# Editing a minibinder against an F420-dependent oxidoreductase

The starting design is a 77-residue minibinder that rests two helices, and the loop between them, against a PPOX class F420-dependent oxidoreductase of the TIGR03668 family. Every structure and binding outcome described here is computed, not measured.

Target sequence: MRSDLMEFVIGQRVARMASVDTNGRPHVVPICFVLDGTSVIYSAIDLKPKSVETKNLRRVRNIANNPSVSILLDRYTEDWAQLGFVILHGAAKVLAQGAERNRAEDLLRKKYSQYEKLLQPGAPMIKINVGRITSWGNLTGVSD

Starting binder: GMSVEEQFEELFEQNEVARVEFEQAVQDADSIEELVAFAREFAKEQGIAPEVAELMMESVLKDDPERLREFEREFDQ

Predicted structure:
């Protein structure tokens, strides 16, 4: 990943992740996320009813059936010279436990102080291995 | 303390992580019962009044009036 792409991605706090269901229908959710190195994204599955198993969440069922996902990170301002976006295309899977899941949790807690209250210890993580990247616009600007 | 409105503003409107979590819950759930459970469990875990979590879920459901009415009916039970 080029350094300007990486800096743009690191500077974002909320991205939009697209997945597909078994009928090919799109499903888009906002995510909080962290970039690890140049090619891996982690997002937590932190709040669900205790009666609901992680495997039954729609976004988890989608990626189990078809791991292809896309993640949009964009900056919109009315100063259109500052517009830019990055789209990360990759493959997703769930990390239920283990050292990588623990590292993902640590990285997310460093990025989001809100997770002190909102992230349950041991929550499952979604790992996205980033492959193809699409970008446009001014990637050097800074969002508020 | 803070009023219900003040808690909603601070804990949800100004908290992008909480907003993301509620929006994900709406997209992940197969039933309104799951959303009711989510909101009630959120309130217990955060130590806040159930009506604050109800407002949070209602704000995410505001453009889906059928699910919103169903949520309100079920949450009040």
């Amino acid at each position: 990943m080029r350094s300007d792409l990486m800096e743009f991605v690191i500077g974002q706090r909320v991205a939009r992740m697209a997945s597909v269901d078994t009928n090919g229908r799109p499903h888009v959710v906002p995510i909080c996320f962290v970039l690890d190195g140049t090619s891996v994204i982690y997002s937590a599955i932190d709040l669900k009813p205790k009666s609901v198993e992680t495997k039954n969440l729609r976004r988890v069922r989608n990626i189990a059936n078809n791991p292809s996902v896309s993640i949009l990170l964009d900056r919109y301002t009315e100063d259109w010279a500052q517009l830019g976006f990055v789209i990360l295309h990759g493959a997703a899977k769930v990390l239920a436990q283990g050292a990588e899941r623990n590292r993902a949790e640590d990285l997310l807690r460093k990025k989001y102080s809100q997770y002190e209250k909102l992230l349950q210890p041991g929550a499952p993580m979604i790992k996205i291995n980033v492959g193809r990247i699409t970008s446009w616009g001014n990637l050097t600007g800074v969002s508020d | 303390g803070m009023s219900v409105e003040e808690q909603f503003e601070e804990l949800f409107e100004q908290n992008e992580v909480a907003r993301v979590e509620f929006e994900q819950a709406v997209q992940d759930a197969d039933s309104i019962e799951e959303l009711v459970a989510f909101a009630r469990e959120f309130a217990k875990e955060q130590g806040i009044a159930p009506e604050v979590a109800e407002l949070m879920m209602e704000s995410v459901l505001k453009d889906d009036p059928e699910r919103l009415r169903e949520f309100e009916r079920e949450f009040d039970q």

The binder's helix 2 runs from E16, beside target R13, to D28, beside target R59. Along the way, its V17 and V20 settle against largely nonpolar patches. The following loop reaches target R58 and R61, and helix 3 lies along the target loop from L47 to V52.

Each step edits the best binder so far, called the parent, and is compared with it.

## Step 1: V17->R and E45->M

This pair brings a large predicted loss. In the parent, V17 nestles among target C32, Y112, Q114, Y115 and L118, while binder E45 forms a salt bridge with target K50. The variant cannot be placed reliably on the target. Forcing a long, charged arginine into a mostly hydrophobic pocket is a plausible cause, but methionine also gives up a charge pair, and the effects cannot be separated.

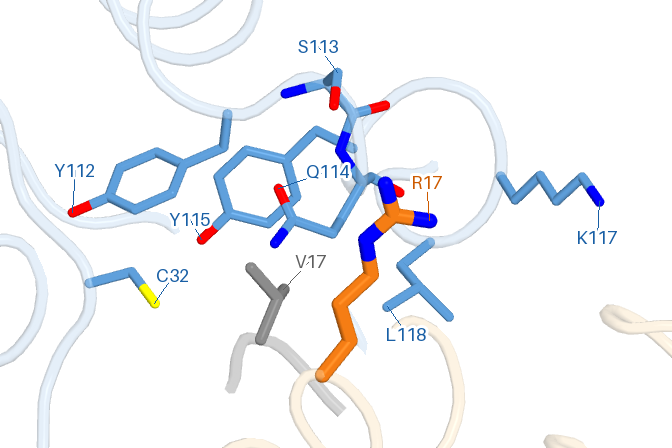
V17->R overlaid on the parent's pose near target C32, Y112, Q114, Y115 and L118, with the old side chain gray, the new one orange and target residues blue. Dashes in these pictures mark polar contacts in a single prediction; a bond that most other predictions lack is treated as absent in the text.

## Step 2: Q24->E

The modelled interaction gets much weaker. Binder Q24, in helix 2, hydrogen bonds to target R59 and the backbone of target P30, and with glutamate no dependable binding arrangement emerges. An acid beside an arginine may look attractive, but glutamate lacks the amide NH2 that can donate a hydrogen bond to a backbone carbonyl. That donor is probably what the site needs.

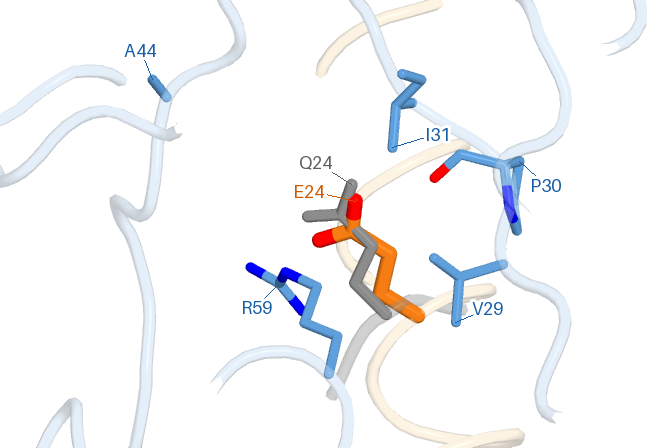
Q24->E with target V29, P30, I31, A44 and R59.

## Step 3: E16->K

Reversing this charge makes a far poorer predicted binder. The parent's E16 forms a salt bridge with target R13, leans on target V14 and hydrogen bonds to target Q114. The lysine variant's position is uncertain, plausibly because attraction to R13 has become repulsion.

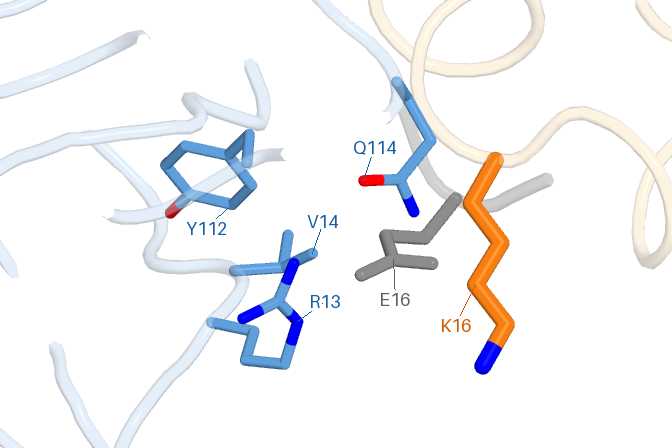
E16->K overlaid on the parent's pose, with target R13, V14, Y112 and Q114.

## Step 4: A29->H

The result is a predicted gain, and this variant becomes the parent. In the binder's loop, A29 offers only a backbone hydrogen bond to target R58. Histidine trades that for packing against target P49 and V52, so its larger ring seems to cover surface that alanine cannot reach.

Elsewhere, binder Q46 picks up target L118, while binder E21 and F38 lose touch with target L47 and K48, respectively. The salt bridge from binder E45 to target K50 also goes, which suggests it is dispensable.

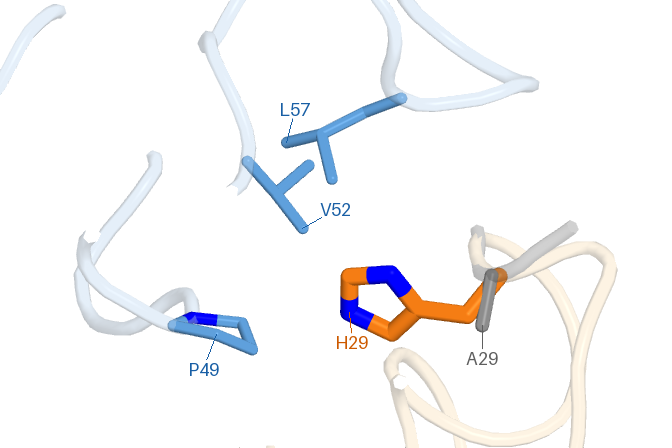
A29->H with target P49, V52 and L57.

## Step 5: V17->I

Adding a single carbon causes a large predicted loss. Isoleucine stays in valine's pocket but no longer meets target Y115. Its neighbours are affected too: binder E16 loses its bonds to target R13 and Q114, and binder V20 leaves target C32. The extra bulk may nudge this end of helix 2 out of place.

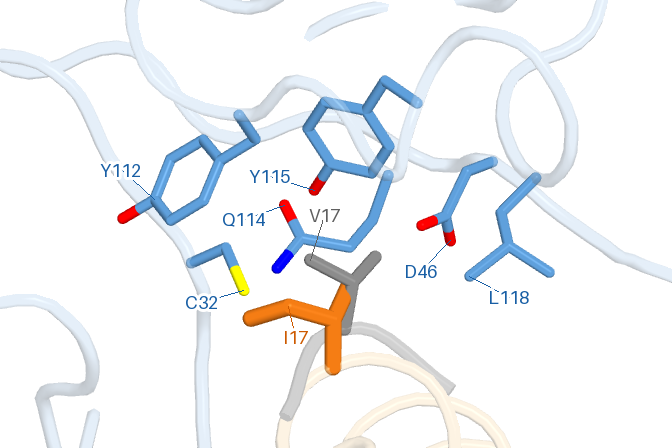
V17->I with target C32, D46, Y112, Q114, Y115 and L118.

## Step 6: E45->L

Leucine here gives a poorer predicted binder. In the current parent, E45 on helix 3 hydrogen bonds to target Q120, whereas leucine only grazes target L47 and Q120. Farther away, binder H29 loses target P49, and binder E16 gains packing on target R13 but lets go of V14 and Q114. A polar contact appears to have been exchanged for too little hydrophobic burial.

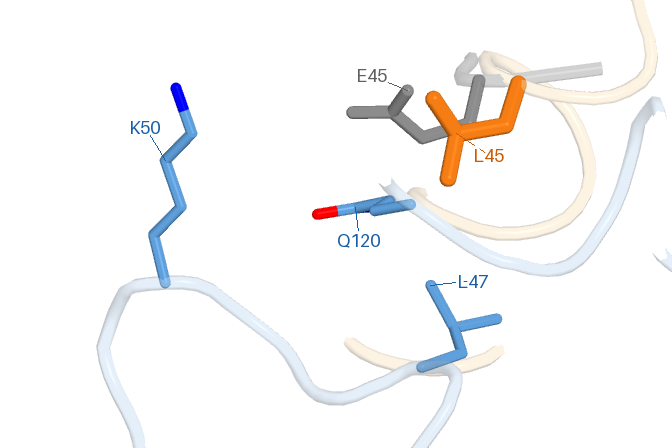
E45->L with target L47, K50 and Q120.

## Step 7: A18->D

The modelled interaction weakens sharply. Binder A18, on helix 2, merely brushes target L118, yet the aspartate variant finds no convincing fit. So faint a contact explains little, though a charge beside a leucine could be costly to strip of water.

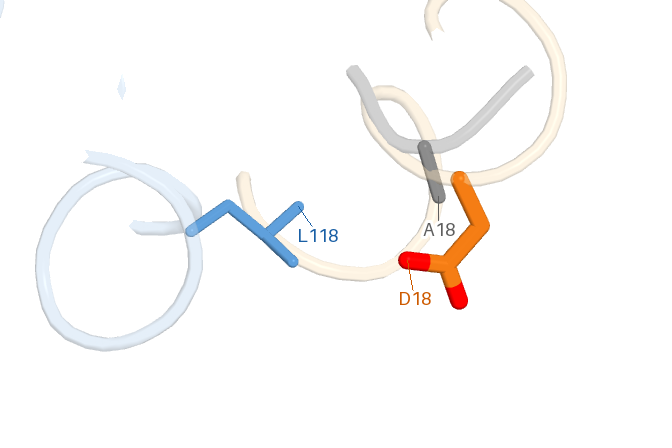
A18->D overlaid on the parent's pose, with target L118.

## Step 8: V17->G and E34->K

Together these produce a large predicted loss, with no trustworthy placement of the binder. Glycine removes the side chain that fills the pocket by target Y112 and Y115, and it tends to loosen helices. Lysine reverses the charge of a helix 3 residue that rests on target V52. The emptied pocket is a natural suspect, but neither edit is tested alone.

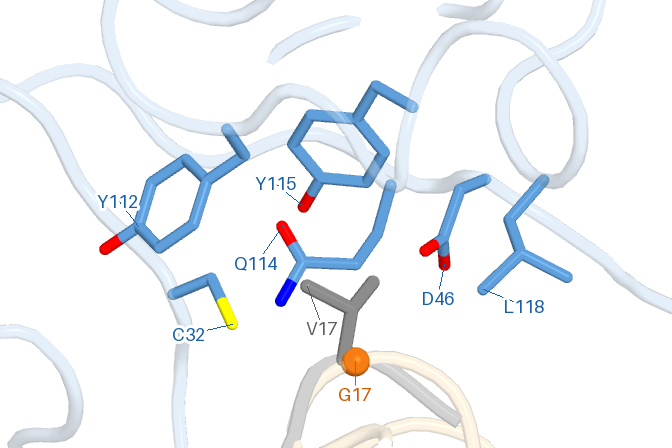
V17->G overlaid on the parent's pose, with target C32, D46, Y112, Q114, Y115 and L118.

## Step 9: V17->M and D30->E

This variant is a much poorer predicted binder. Methionine touches the same target residues as valine, but binder E16 loses its bonds to target R13 and Q114, and binder Q46 parts from target L118. In the binder's loop, D30 pairs with both target R58 and R61, while the longer glutamate keeps only R61.

Either edit could be responsible. Still, the disturbance at E16 echoes step 5, hinting that a larger residue at 17 fits only at its neighbour's expense.

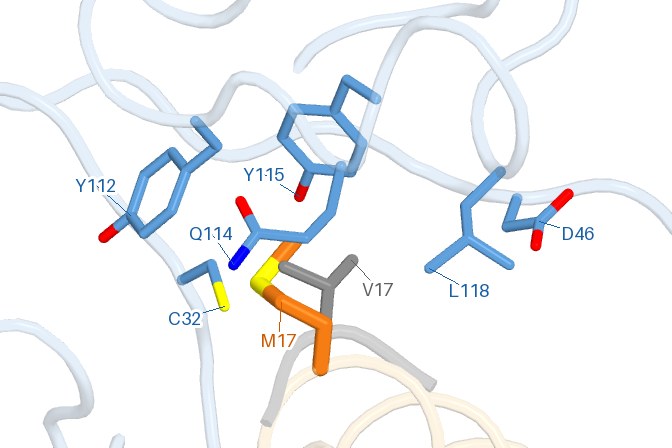
V17->M with target C32, D46, Y112, Q114, Y115 and L118.

## Step 10: A37->V

Predicted binding is essentially unchanged, so the parent keeps alanine. Both side chains sit on helix 3 against target P49. There seems to be room for valine, but nothing new for it to reach.

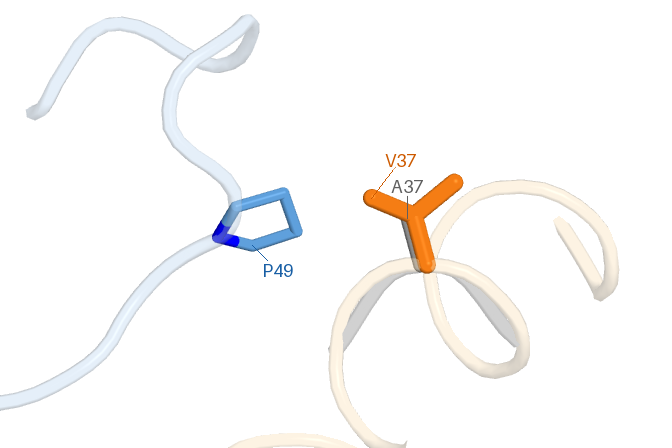
A37->V with target P49.

## Step 11: E16->N

A large predicted loss follows. Where glutamate engages target R13, V14 and Q114, the shorter, neutral asparagine holds no lasting contact. Binder E21 regains target L47, which does not compensate. Alongside step 3, this suggests that avoiding a positive charge is not enough: the site seems to need glutamate's negative charge, its reach, or both.

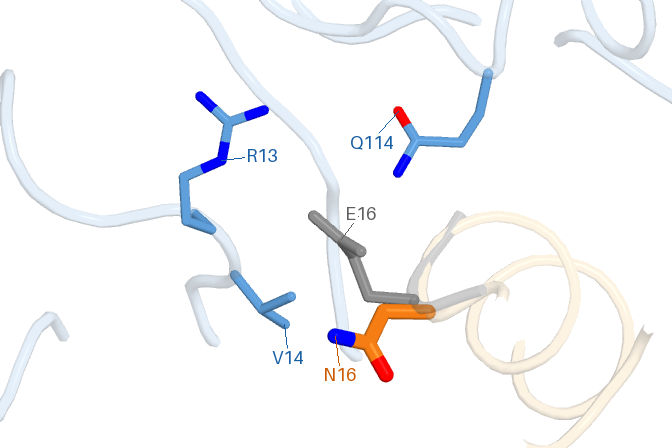
E16->N with target R13, V14 and Q114.

## Step 12: E16->S and Q24->L

With both edits, the modelled interaction is far weaker. Serine, like asparagine, sustains none of E16's contacts. Leucine lies against target V29 and R59 but cannot make glutamine's hydrogen bonds to target P30 and R59. Binder E21 also shifts its packing from target D46 to L47. Both edits remove polar links, so both may contribute.

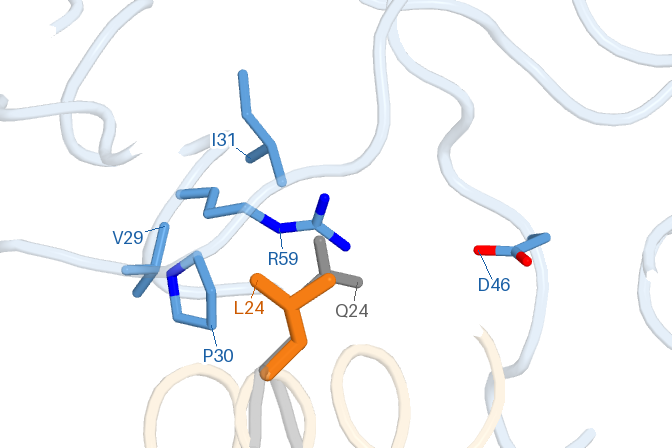
Q24->L with target V29, P30, I31, D46 and R59.

## Step 13: V20->Q and H29->W

The pair makes a far poorer predicted binder, whose position on the target is unresolved. The parent's V20 sits in a nonpolar patch of target V14, P30, I31 and C32, where a longer, polar glutamine is probably unwelcome. Tryptophan might also be too large for histidine's place against target P49 and V52. This step cannot tell those explanations apart.

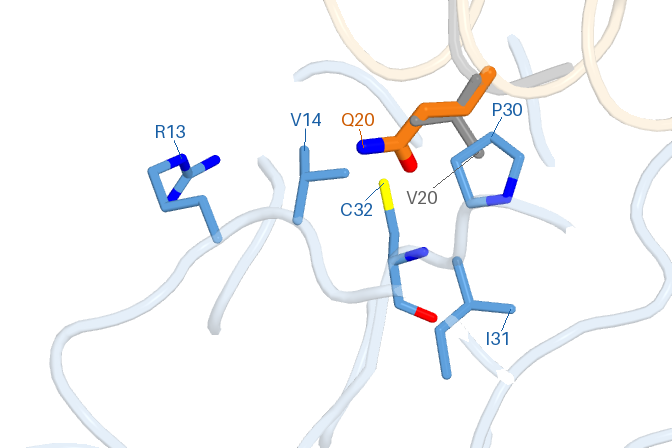
V20->Q overlaid on the parent's pose, with target R13, V14, P30, I31 and C32.

## Step 14: N15->Y

The predicted loss is large. Binder N15 lies in the loop just before helix 2 and only skims target Q114 and L118. With tyrosine, no reliable complex is predicted. The contacts do not explain why, though the ring might crowd the target or alter the turn into the helix.

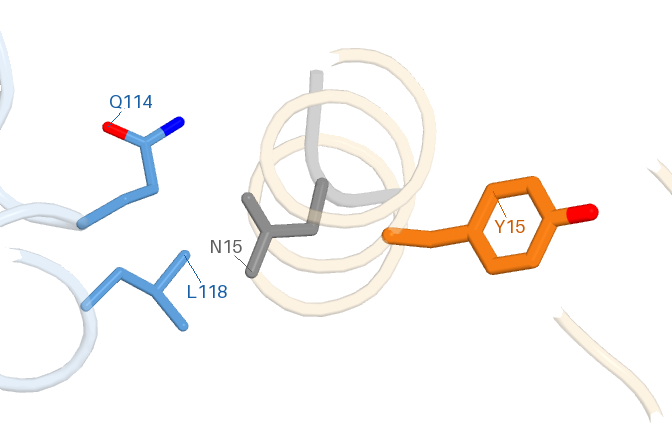
N15->Y overlaid on the parent's pose, with target Q114 and L118.

## Step 15: E21->Q

The modelled interaction gets stronger, and Q21 joins H29 in the parent. Binder E21, on helix 2, presses its negative charge close to that of target D46. Glutamine keeps the packing and adds hydrogen bonds to D46 and the backbone of target L118. The likely benefit is that a side chain of nearly the same shape turns repulsion into attraction. As at position 24, the amide fares better than the acid.

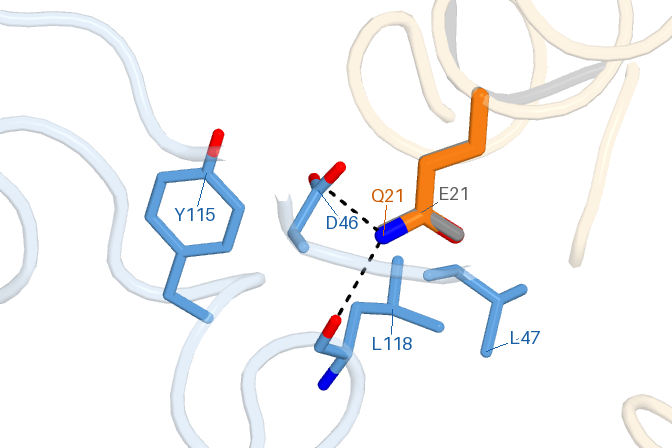
E21->Q with target D46, L47, Y115 and L118.

## Step 16: A18->G and Q27->M

These helix 2 edits yield a predicted gain, and both are carried forward. Methionine keeps glutamine's backbone hydrogen bond to target H27 and its contact with target V29, and adds packing against H27. Glycine, like alanine, hardly meets target L118. Nearby, binder N15 settles onto target Q114, while binder V17 loses target C32.

Methionine's flexible, nonpolar chain may suit its patch, and glycine may let the start of the helix adjust. Neither can be given the credit alone.

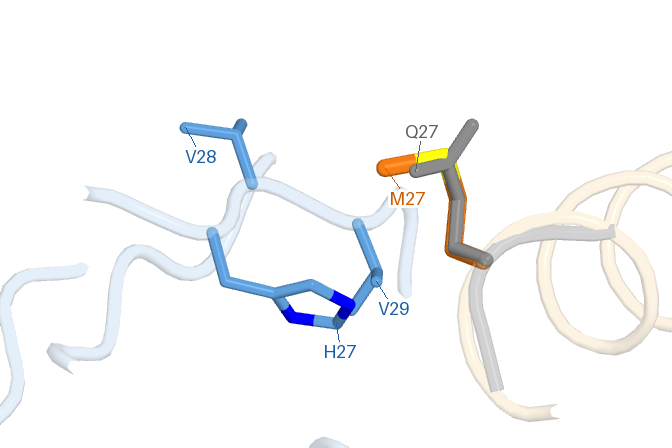
Q27->M with target H27, V28 and V29.

## Step 17: D28->S

Serine leaves a much poorer predicted binder. At the end of helix 2, the parent's D28 rests against target L57 and R59, hydrogen bonds with the backbones of target R58 and R59, and forms a salt bridge with R59. The variant has no well-defined placement, probably because a small, neutral serine cannot sustain that network.

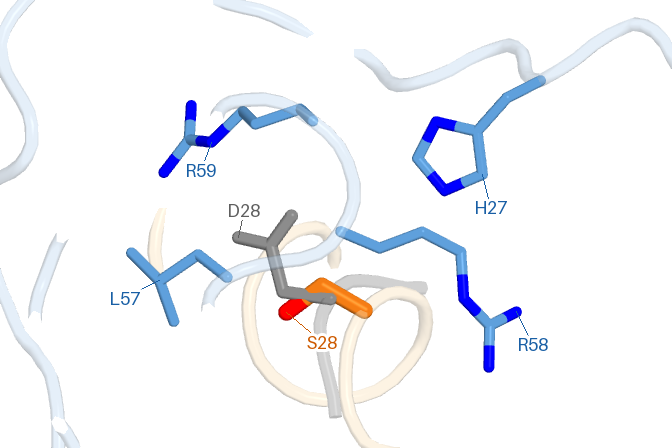
D28->S overlaid on the parent's pose, with target H27, L57, R58 and R59.

## The resulting design: A18->G, E21->Q, Q27->M and A29->H

The best design overall comes from step 16. It is a far better predicted binder than the start, and its interface is modelled with confidence.

Final binder: GMSVEEQFEELFEQNEVGRVQFEQAVMDHDSIEELVAFAREFAKEQGIAPEVAELMMESVLKDDPERLREFEREFDQ

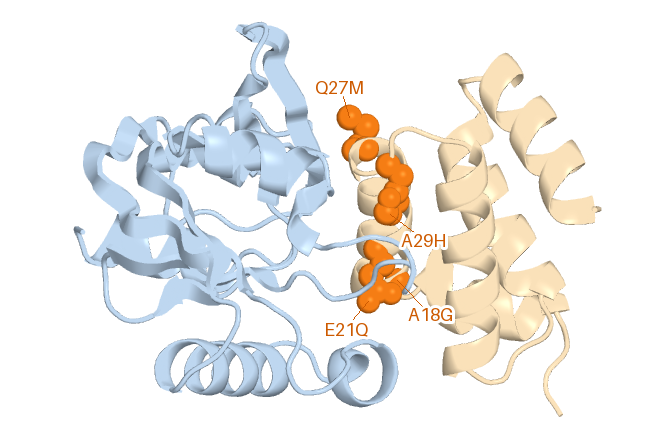
The final complex, with the target pale blue, the binder pale orange and the side chains that differ from the start as orange spheres.

## What this target wants from a binder

The predictions favor an interface carried by helix 2. Its polar anchors are glutamate at 16 for target R13 and Q114, glutamine at 21 for target D46 and the L118 backbone, glutamine at 24 for target P30 and R59, and aspartate at 28 for target R59. Between them, they favor a compact valine at 17, where even isoleucine is costly, and probably valine at 20, although that position was only edited in a pair.

Around this core, the predictions favor histidine at 29 against target P49 and V52, and methionine at 27 together with glycine at 18. Position 37 accepts alanine or valine, while 45 does better with glutamate than leucine.

The choices to avoid, by the same predictions, are acids at 18, 21 and 24, a positive or short neutral residue at 16, serine at 28 and tyrosine at 15. Near the start of helix 2, even positions that hardly meet the target appear to leave little room for added bulk or charge.